The target was the addiction module toxin RelE from Bacteroidales.

Target sequence: MPTFVLENIEGVNGKQQFDKLIVDGDCPFDRFEEEIETCYKSELVGIYAVMNEVASLKSVPFAKFHFYDNAKGGYREFEFKSKHLRVYGIEQPGGKIVITGGTKANQKKDESYFRRLKDEYIRSKEQQEK

Starting minibinder sequence: NIEELREYTKRQLAKYGVDYDQLEREYIRDTRAYLRSLGIDLTHEQLRAMAVLALLQMLKTFLAAMRRARERRYERNGGTPPR

Backbone model:
């Protein structure tokens, strides 16, 4: 089982805490940020703007941010969206955890990876509670 | 003041090839449409002030991410760790 750590996303400020998931010392969201093509930087900026509004508990359009209806164990899945980018995470009491990002073109693979990491994280939390 | 904060954000984003004016227009357009669907109709001036403040806050997130990306690229390209 991987070792999971949460790290605050630097610069996201608000009433709700935003963390990113660290998996065995590596952060999938950091890799996404590093690997993003220059042509998508404006879209990433837009996602950060929405992230800060969500952190401030402001309502935002469904097209930019929404929850999935398939919550498990009190962890609602969410995504931030732009024309070409998707950023995935889960909500827990007190905040949100960003797990990974990717492109619309690779969405099925990115969602599968996101859900695997989410399930492993939730199992890890359940074991720690024992 | 709002105009000084706006110009600062615009200058910083320009260093990365990001068009502030387009982000501001998109923010205003999308926010107006969304609030109208909730029965709220703000003036252009009100929406513009909201955009300036929201984009300034976003700038902090973006600059932190760009610094982190540079650090990871340095490490990948064989940068010498401190000794």
């Amino acid at each position: 089982m991987p070792t999971f750590v949460l790290e605050n996303i630097e610069g996201v400020n608000g009433k709700q805490q935003f963390d990113k998931l660290i998996v065995d010392g590596d952060c999938p969201f950091d890799r996404f940020e590093e690997e993003i093509e220059t042509c998508y930087k404006s879209e990433l900026v837009g996602i950060y703007a929405v992230m800060n509004e969500v952190a401030s508990l402001k309502s935002v359009p469904f097209a930019k941010f929404h929850f999935y209806d398939n919550a498990k164990g009190g962890y609602r899945e969410f995504e931030f969206k732009s024309k070409h980018l998707r950023v995935y995470g889960i909500e827990q009491p007190g905040g949100k955890i960003v797990i990974t990002g990717g492109t619309k073109a690779n969405q099925k693979k990115d969602e599968s990876y996101f859900r695997r990491l989410k399930d492993e994280y939730i199992r890890s939390k359940e074991q720690q509670e024992k | 003041n709002i105009e000084e904060l706006r110009e600062y954000t615009k200058r910083q984003l320009a260093k990365y090839g990001v068009d502030y004016d387009q982000l501001e227009r998109e923010y205003i357009r999308d926010t107006r449409a969304y609030l109208r669907s909730l029965g709220i109709d703000l003036t252009h001036e009100q929406l513009r002030a909201m955009a300036v403040l929201a984009l300034l806050q976003m700038l902090k997130t973006f600059l932190a991410a760009m610094r982190r990306a540079r650090e990871r690229r340095y490490e990948r390209n064989g940068g010498t760790p401190p000794r």

All structures and effects on binding were computed rather than measured, and each verdict reflects how a structure prediction model judged the interface.

## Mutant 1: Arg68Val

In the starting design, which served as the first lead, Arg68 on binder helix 3 formed a salt bridge with target Asp30. Replacing it with valine caused a large predicted loss of binding. No reliable bound arrangement emerged, probably because a short, nonpolar side chain could neither reach the aspartate nor balance its charge.

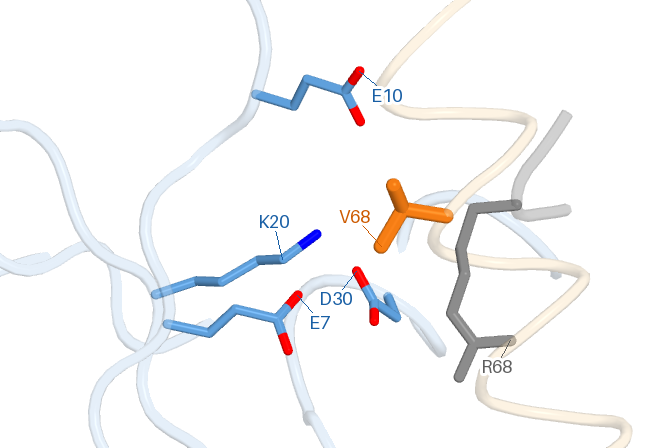
Arg68Val, with the old side chain in gray, the new one in orange, and target Glu7, Glu10, Lys20 and Asp30 in blue. Here and below, any dashes link polar atoms that lie close in one sampled model; some don't hold up in repeat predictions, and the text doesn't count them.

## Mutant 2: Phe62His

Phe62His changed a binder helix 3 residue that lay against Val45 and Tyr48 on a target helix. The mutant was predicted to bind far more weakly than the current lead, and its placement on RelE was uncertain. Histidine kept a ring, but a smaller and more polar one that was probably ill suited to this hydrophobic patch.

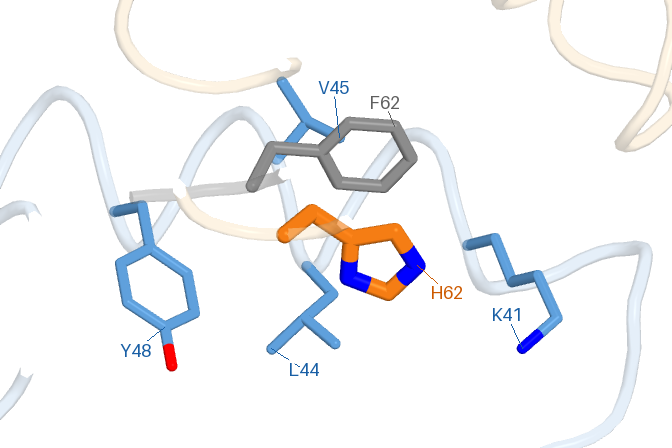
Phe62His beside target Lys41, Leu44, Val45 and Tyr48.

## Mutant 3: Tyr34Trp

Tyr34, on binder helix 2, rested on a target loop at Ser59, Val60 and Pro61. Enlarging it to tryptophan left predicted binding about the same, and the mutation was not kept. Tryptophan covered the same residues and added a hydrogen bond to the Ser59 backbone, but the extra bulk and bond apparently offered no net benefit.

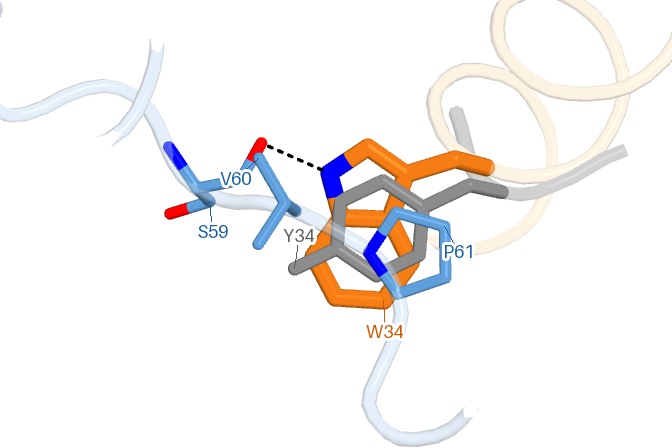
Tyr34Trp with target Ser59, Val60 and Pro61.

## Mutant 4: Ala65His

Ala65His put a ring in place of the methyl group through which this binder helix 3 position touched target Tyr48. The predicted effect was strongly negative, and the complex could not be modelled with confidence. The helix likely approached the target too closely here to accommodate histidine.

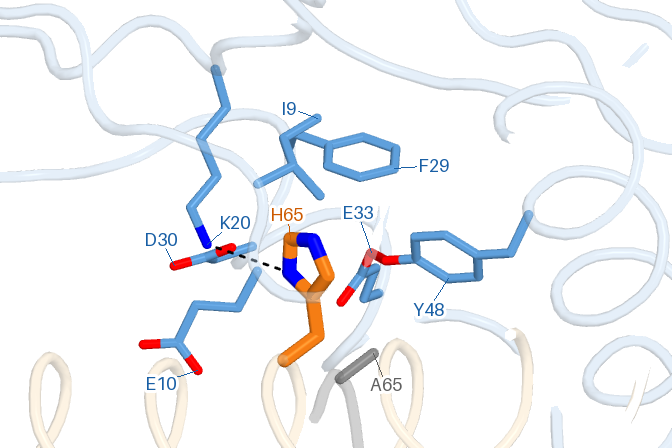
Ala65His among target residues including Phe29, Asp30, Glu33 and Tyr48.

## Mutant 5: Phe62Leu

Phe62Leu exchanged the binder's aromatic contact with target Val45 and Tyr48 for a branched aliphatic side chain. This mutant was a much poorer predicted binder than the current lead and had no dependable binding position. Together with the histidine result, this suggested that the site needed a side chain that was both aromatic and nonpolar.

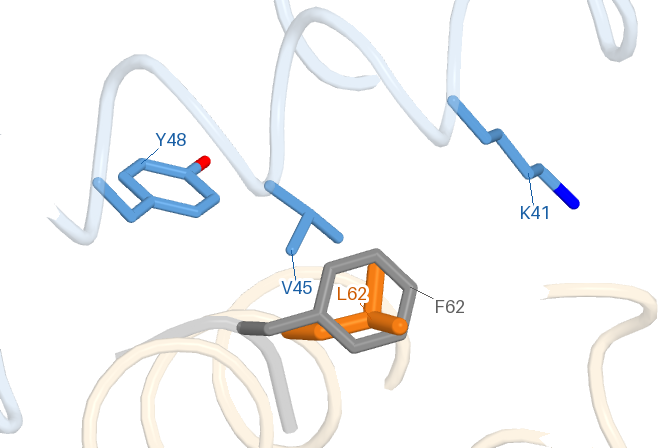
Phe62Leu superimposed on the earlier design's pose, with target Lys41, Val45 and Tyr48.

## Mutant 6: Phe62Tyr

Phe62Tyr added a hydroxyl to the same binder ring next to target Val45 and Tyr48. The mutation was predicted to impair binding, though less severely than histidine or leucine.

Tyrosine still met both residues, but the salt bridges from binder Arg68 to target Asp30 and from binder Arg72 to target Glu34 were lost. Binder Thr61, Arg68 and Ala69 gained contacts with target Gly11, Glu7 and Asp30, respectively. Making room for the hydroxyl may have shifted helix 3 at the expense of its charge pairs. Phenylalanine was retained.

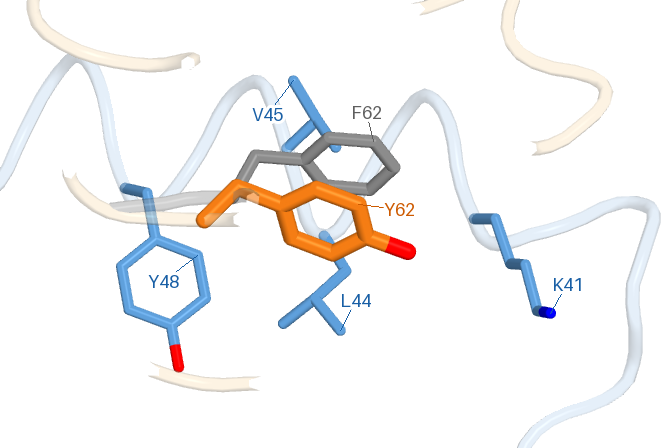
Phe62Tyr near target Lys41, Leu44, Val45 and Tyr48.

## Mutant 7: Val18Tyr

Val18, in the loop after binder helix 1, nestled against target Lys41, Ser42 and Val45. Its mutation to tyrosine gave a large predicted loss. The mutant did not dock convincingly, perhaps because the long aromatic side chain could not fit where the compact valine had sat.

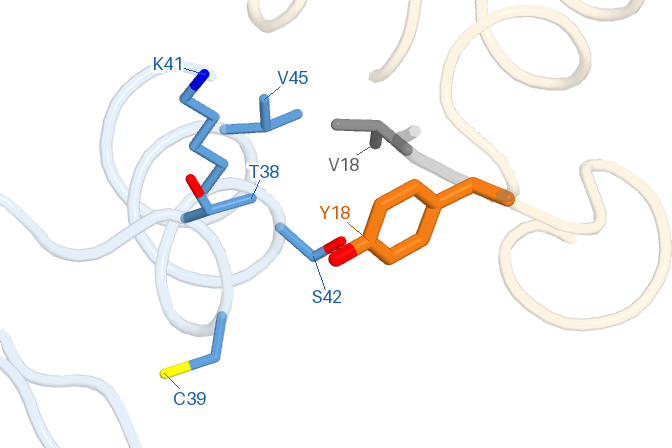
Val18Tyr overlaid on the earlier design's pose, with target Thr38, Cys39, Lys41, Ser42 and Val45.

## Mutant 8: Arg68Gly and Arg73Glu

Arg68Gly and Arg73Glu both altered binder helix 3, where Arg68 paired with target Asp30 and Arg73 only grazed target Glu34. The double mutant was predicted to bind much more weakly, with no well-defined complex. It offered less positive charge to an acidic surface, and glycine may also have loosened the helix, but the share of each mutation could not be separated.

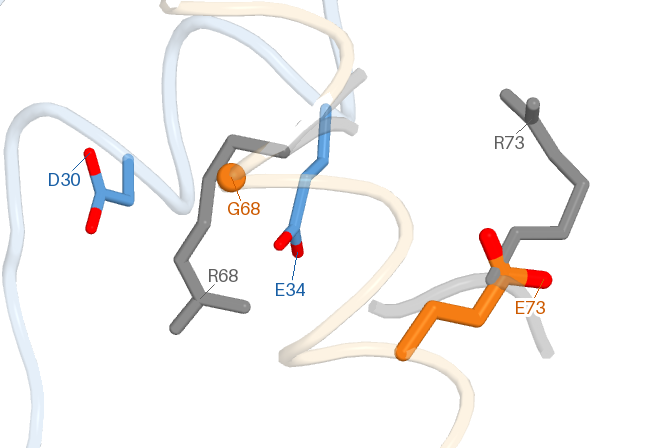
Arg68Gly and Arg73Glu with target Asp30 and Glu34.

## Mutant 9: Val18Gly and Arg68Val

Val18Gly removed the binder side chain that touched target Lys41, Ser42 and Val45, while Arg68Val replaced the partner of target Asp30. The predicted effect was strongly negative, and the binding geometry was unresolved. Because Arg68Val alone had already caused a large predicted loss, the result said little about glycine at position 18.

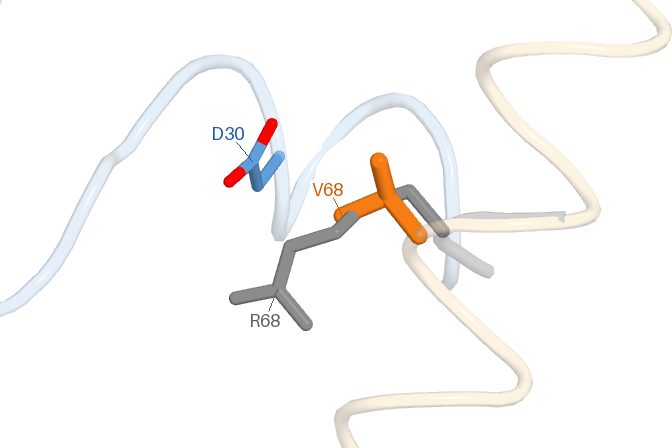
Arg68Val laid over the earlier design's pose, beside target Asp30.

## Mutant 10: Ala69Lys

Ala69 on binder helix 3, which contacted target Glu34, was changed to lysine. The result was a far poorer predicted binder that could not be placed reliably. A positive charge might have been expected to suit the nearby glutamates, and the contacts did not explain why it failed to.

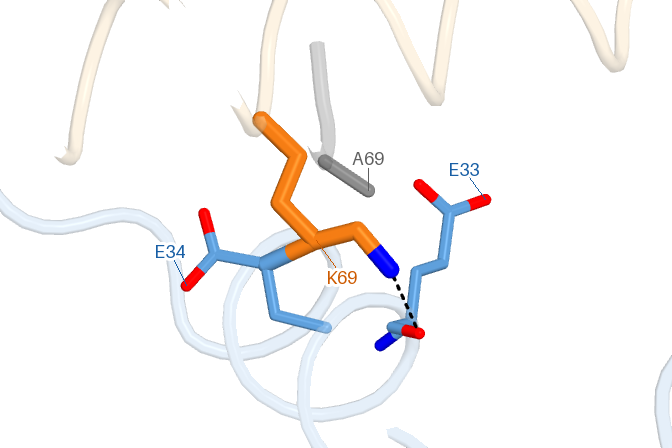
Ala69Lys next to target Glu33 and Glu34.

## Mutant 11: Tyr34His

Tyr34His placed a smaller ring where the binder's tyrosine lay across target Ser59, Val60 and Pro61. The mutant was predicted to bind much more tightly and became the current lead.

Histidine preserved these contacts and hydrogen-bonded to both the backbone and the side chain of target Ser59. Tryptophan had also reached that backbone without benefit, so this bond alone was an unlikely explanation. More plausibly, the compact imidazole fitted the loop more closely while engaging the serine.

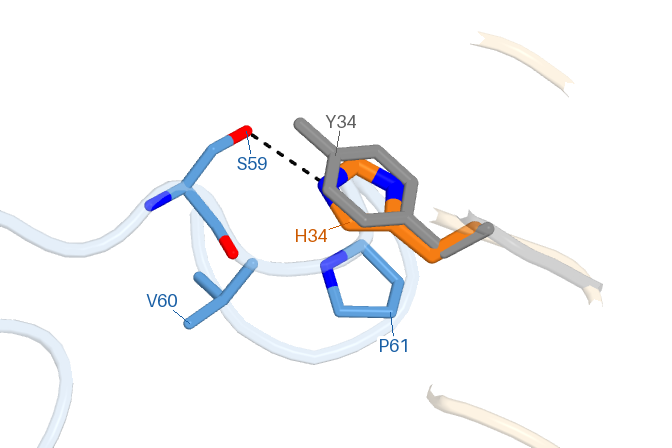
Tyr34His alongside target Ser59, Val60 and Pro61.

## Mutant 12: Val18Ile and His34Tyr

Val18Ile lengthened the binder residue touching target Lys41, Ser42 and Val45, and His34Tyr restored tyrosine where histidine bonded to Ser59 and covered the target loop. Together they were predicted to impair binding greatly, so the current lead kept Val18 and His34.

Isoleucine touched only Lys41. Tyrosine still lay on the loop and bonded to the Ser59 side chain, but not to its backbone. Undoing Tyr34His could account for much of the loss, leaving the effect of isoleucine uncertain.

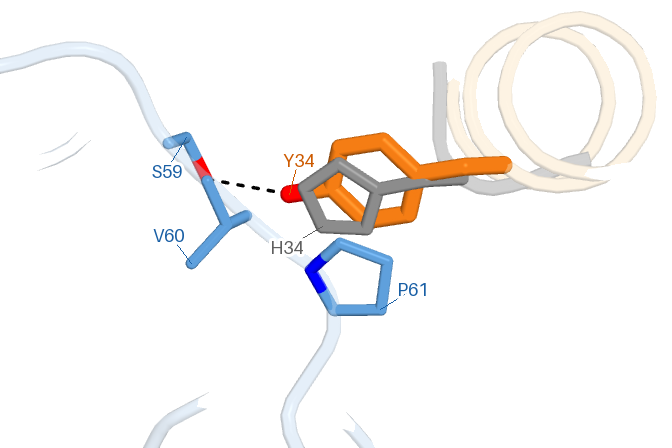
His34Tyr with target Ser59, Val60 and Pro61.

## Mutant 13: Tyr27Arg

Tyr27 on binder helix 2 leaned against target Glu53 and formed a hydrogen bond with it. Substituting arginine produced a large predicted loss, and no trustworthy complex was obtained. Although arginine could in principle pair with glutamate, the rigid ring and well-placed hydroxyl probably mattered more than opposite charge.

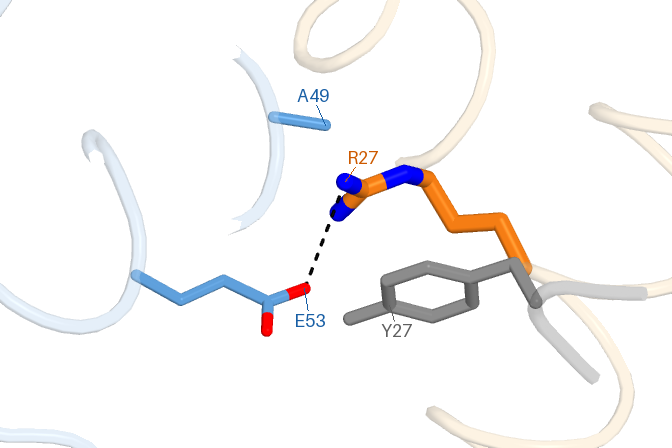
Tyr27Arg near target Ala49 and Glu53.

## Mutant 14: Asp30Leu and Ala65Ile

Asp30Leu replaced the binder's own Asp30, a helix 2 residue salt-bridged to target Lys64, and Ala65Ile enlarged the binder residue facing target Tyr48. This mutant was predicted to bind far more weakly, and its orientation on the target was unclear. Either the missing charge pair or crowding at position 65 could have been responsible. Crowding would agree with Ala65His, but was not isolated here.

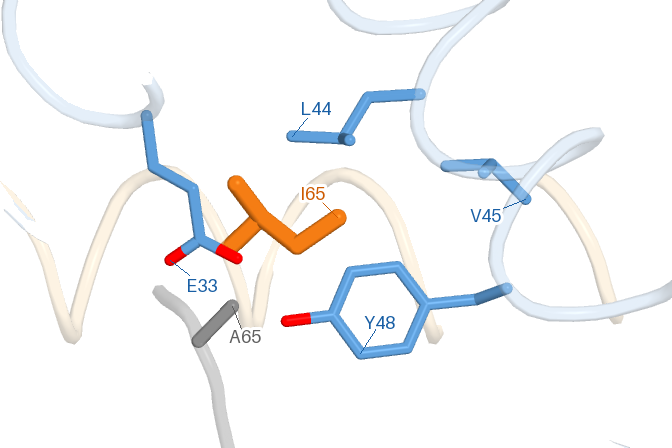
Ala65Ile among target Glu33, Leu44, Val45 and Tyr48.

## Mutant 15: Arg76Tyr

Arg76, near the end of binder helix 3, formed a salt bridge with target Glu34. The predicted effect of changing it to tyrosine was negative. Tyrosine made no persistent contact with the target, suggesting that even this peripheral charge pair contributed to the interface.

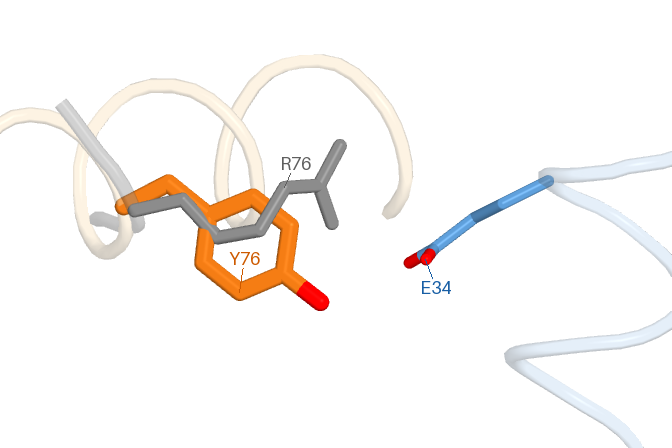
Arg76Tyr with target Glu34.

## Mutant 16: Ala54Val

Ala54Val added bulk at a binder helix 3 position that only brushed target Glu53. Predicted binding was essentially unchanged, and the current lead kept alanine. Valine settled against target Ala49 and Glu53, so there appeared to be room here, but little reward for filling it.

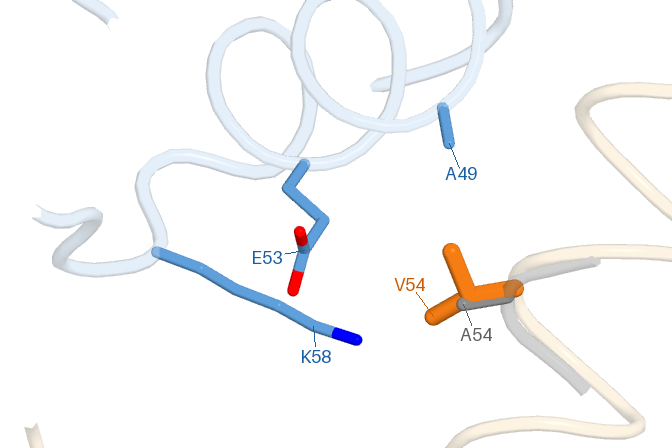
Ala54Val beside target Ala49, Glu53 and Lys58.

## Mutant 17: Gln57Lys and Ala69Ile

Gln57Lys and Ala69Ile were combined on binder helix 3. In the current lead, Gln57 hydrogen-bonded to the backbone of target Gly11 and touched target Asn52, while Ala69 made only glancing contact with target Glu34 and Glu37. The double mutant was a better predicted binder, and both mutations were carried forward.

Lys57 stayed against Asn52 and traded the Gly11 bond for one to target Ser56. Ile69 lay across target Glu33, Glu34 and Glu37. Elsewhere, binder Thr61 closed against Gly11 and binder Arg73 met Glu34 and bonded to its backbone, while binder Tyr27 lost its packing against target Glu53. Isoleucine may have covered the nonpolar stems of the glutamates better than alanine or the flexible lysine tried earlier, but neither mutation could be credited alone.

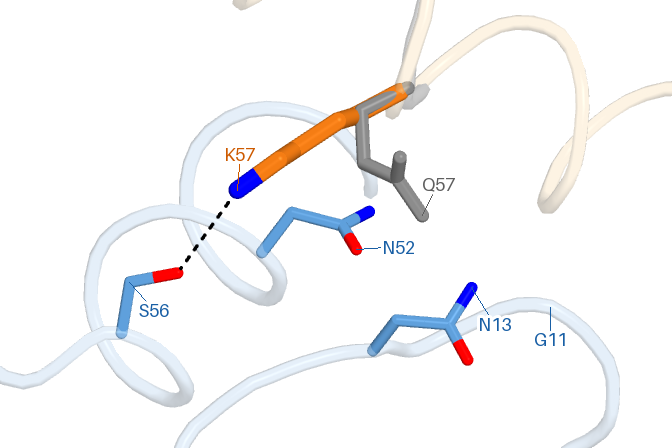
Gln57Lys with target Gly11, Asn13, Asn52 and Ser56.

## Mutant 18: Met58Ala

Met58 on binder helix 3, which contacted target Val45, Tyr48 and Ala49, was shortened to alanine. The mutation was predicted to improve binding, and this mutant became the current lead.

Alanine reached the same target residues. Binder Leu13 and Tyr16 on helix 1 now touched target Val45 and Lys41, respectively, and binder Tyr27 again rested on target Glu53. Binder Val18 lost contact with Val45, and binder Lys57 lost its bond to target Ser56. Methionine may have been larger than the site required, so that trimming it let helix 1 approach the target.

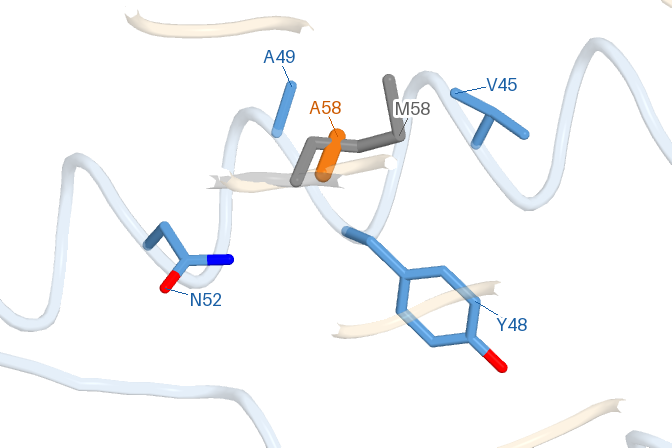
Met58Ala facing target Val45, Tyr48, Ala49 and Asn52.

## Mutant 19: Leu38Gln

Leu38Gln introduced an amide at a binder helix 2 position that scarcely reached target Ser59. The predicted effect was neutral, and the mutation was not adopted. Glutamine formed a hydrogen bond with Ser59, which may simply have replaced bonds that both groups could make with water.

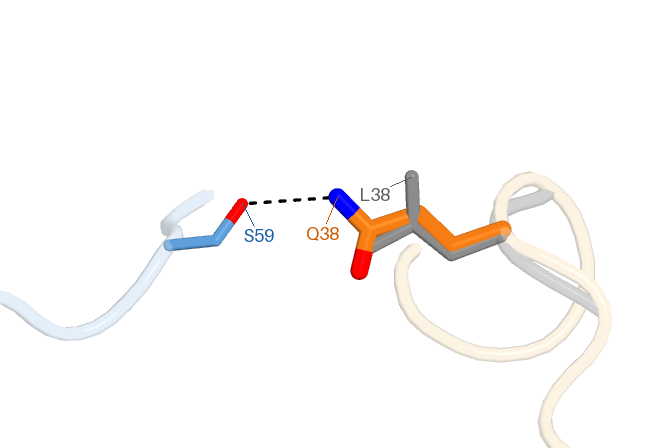
Leu38Gln next to target Ser59.

## Final design and target preferences

Mutant 18 was the best design overall. It carried Tyr34His, Gln57Lys, Met58Ala and Ala69Ile, and was predicted to bind much more tightly than the starting design.

Final sequence: NIEELREYTKRQLAKYGVDYDQLEREYIRDTRAHLRSLGIDLTHEQLRAMAVLALLKALKTFLAAMRRIRERRYERNGGTPPR

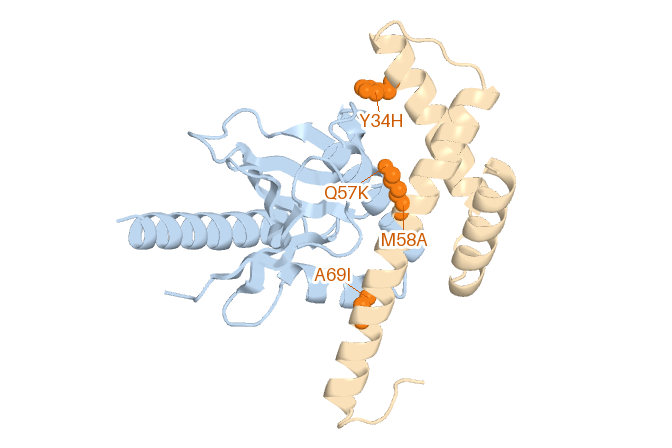
The final complex, with the target in pale blue, the binder in pale orange, and side chains that differ from the start as orange spheres.

The predictions favored a closely fitted nonpolar center over target Val45, Tyr48 and Ala49. On the binder, this meant phenylalanine at 62 rather than histidine, leucine or tyrosine, flanked by small alanines at 58 and 65, with a compact valine at loop position 18. On binder helix 2, they favored histidine at 34 against the target loop from Ser59 to Pro61, the largest single predicted gain, and tyrosine at 27 against target Glu53. The final design also kept the salt bridge from binder Asp30 to target Lys64 and the hydrogen bonds from binder Thr61 to target Gly11 and Asn52, although neither position was tested alone.

Along the acidic target helix bearing Asp30, Glu33, Glu34 and Glu37, the predictions favored binder arginines at 68 and 76, with those at 72 and 73 also forming salt bridges. Binder Ile69 and Lys57 were supported only as a pair. The changes to avoid were bulky side chains at binder positions 18 and 65, removal of Arg68 or Arg76, and positive charge introduced merely because a glutamate lay nearby, as at 27 and 69. Extra contacts at binder positions 38 and 54 brought no predicted gain.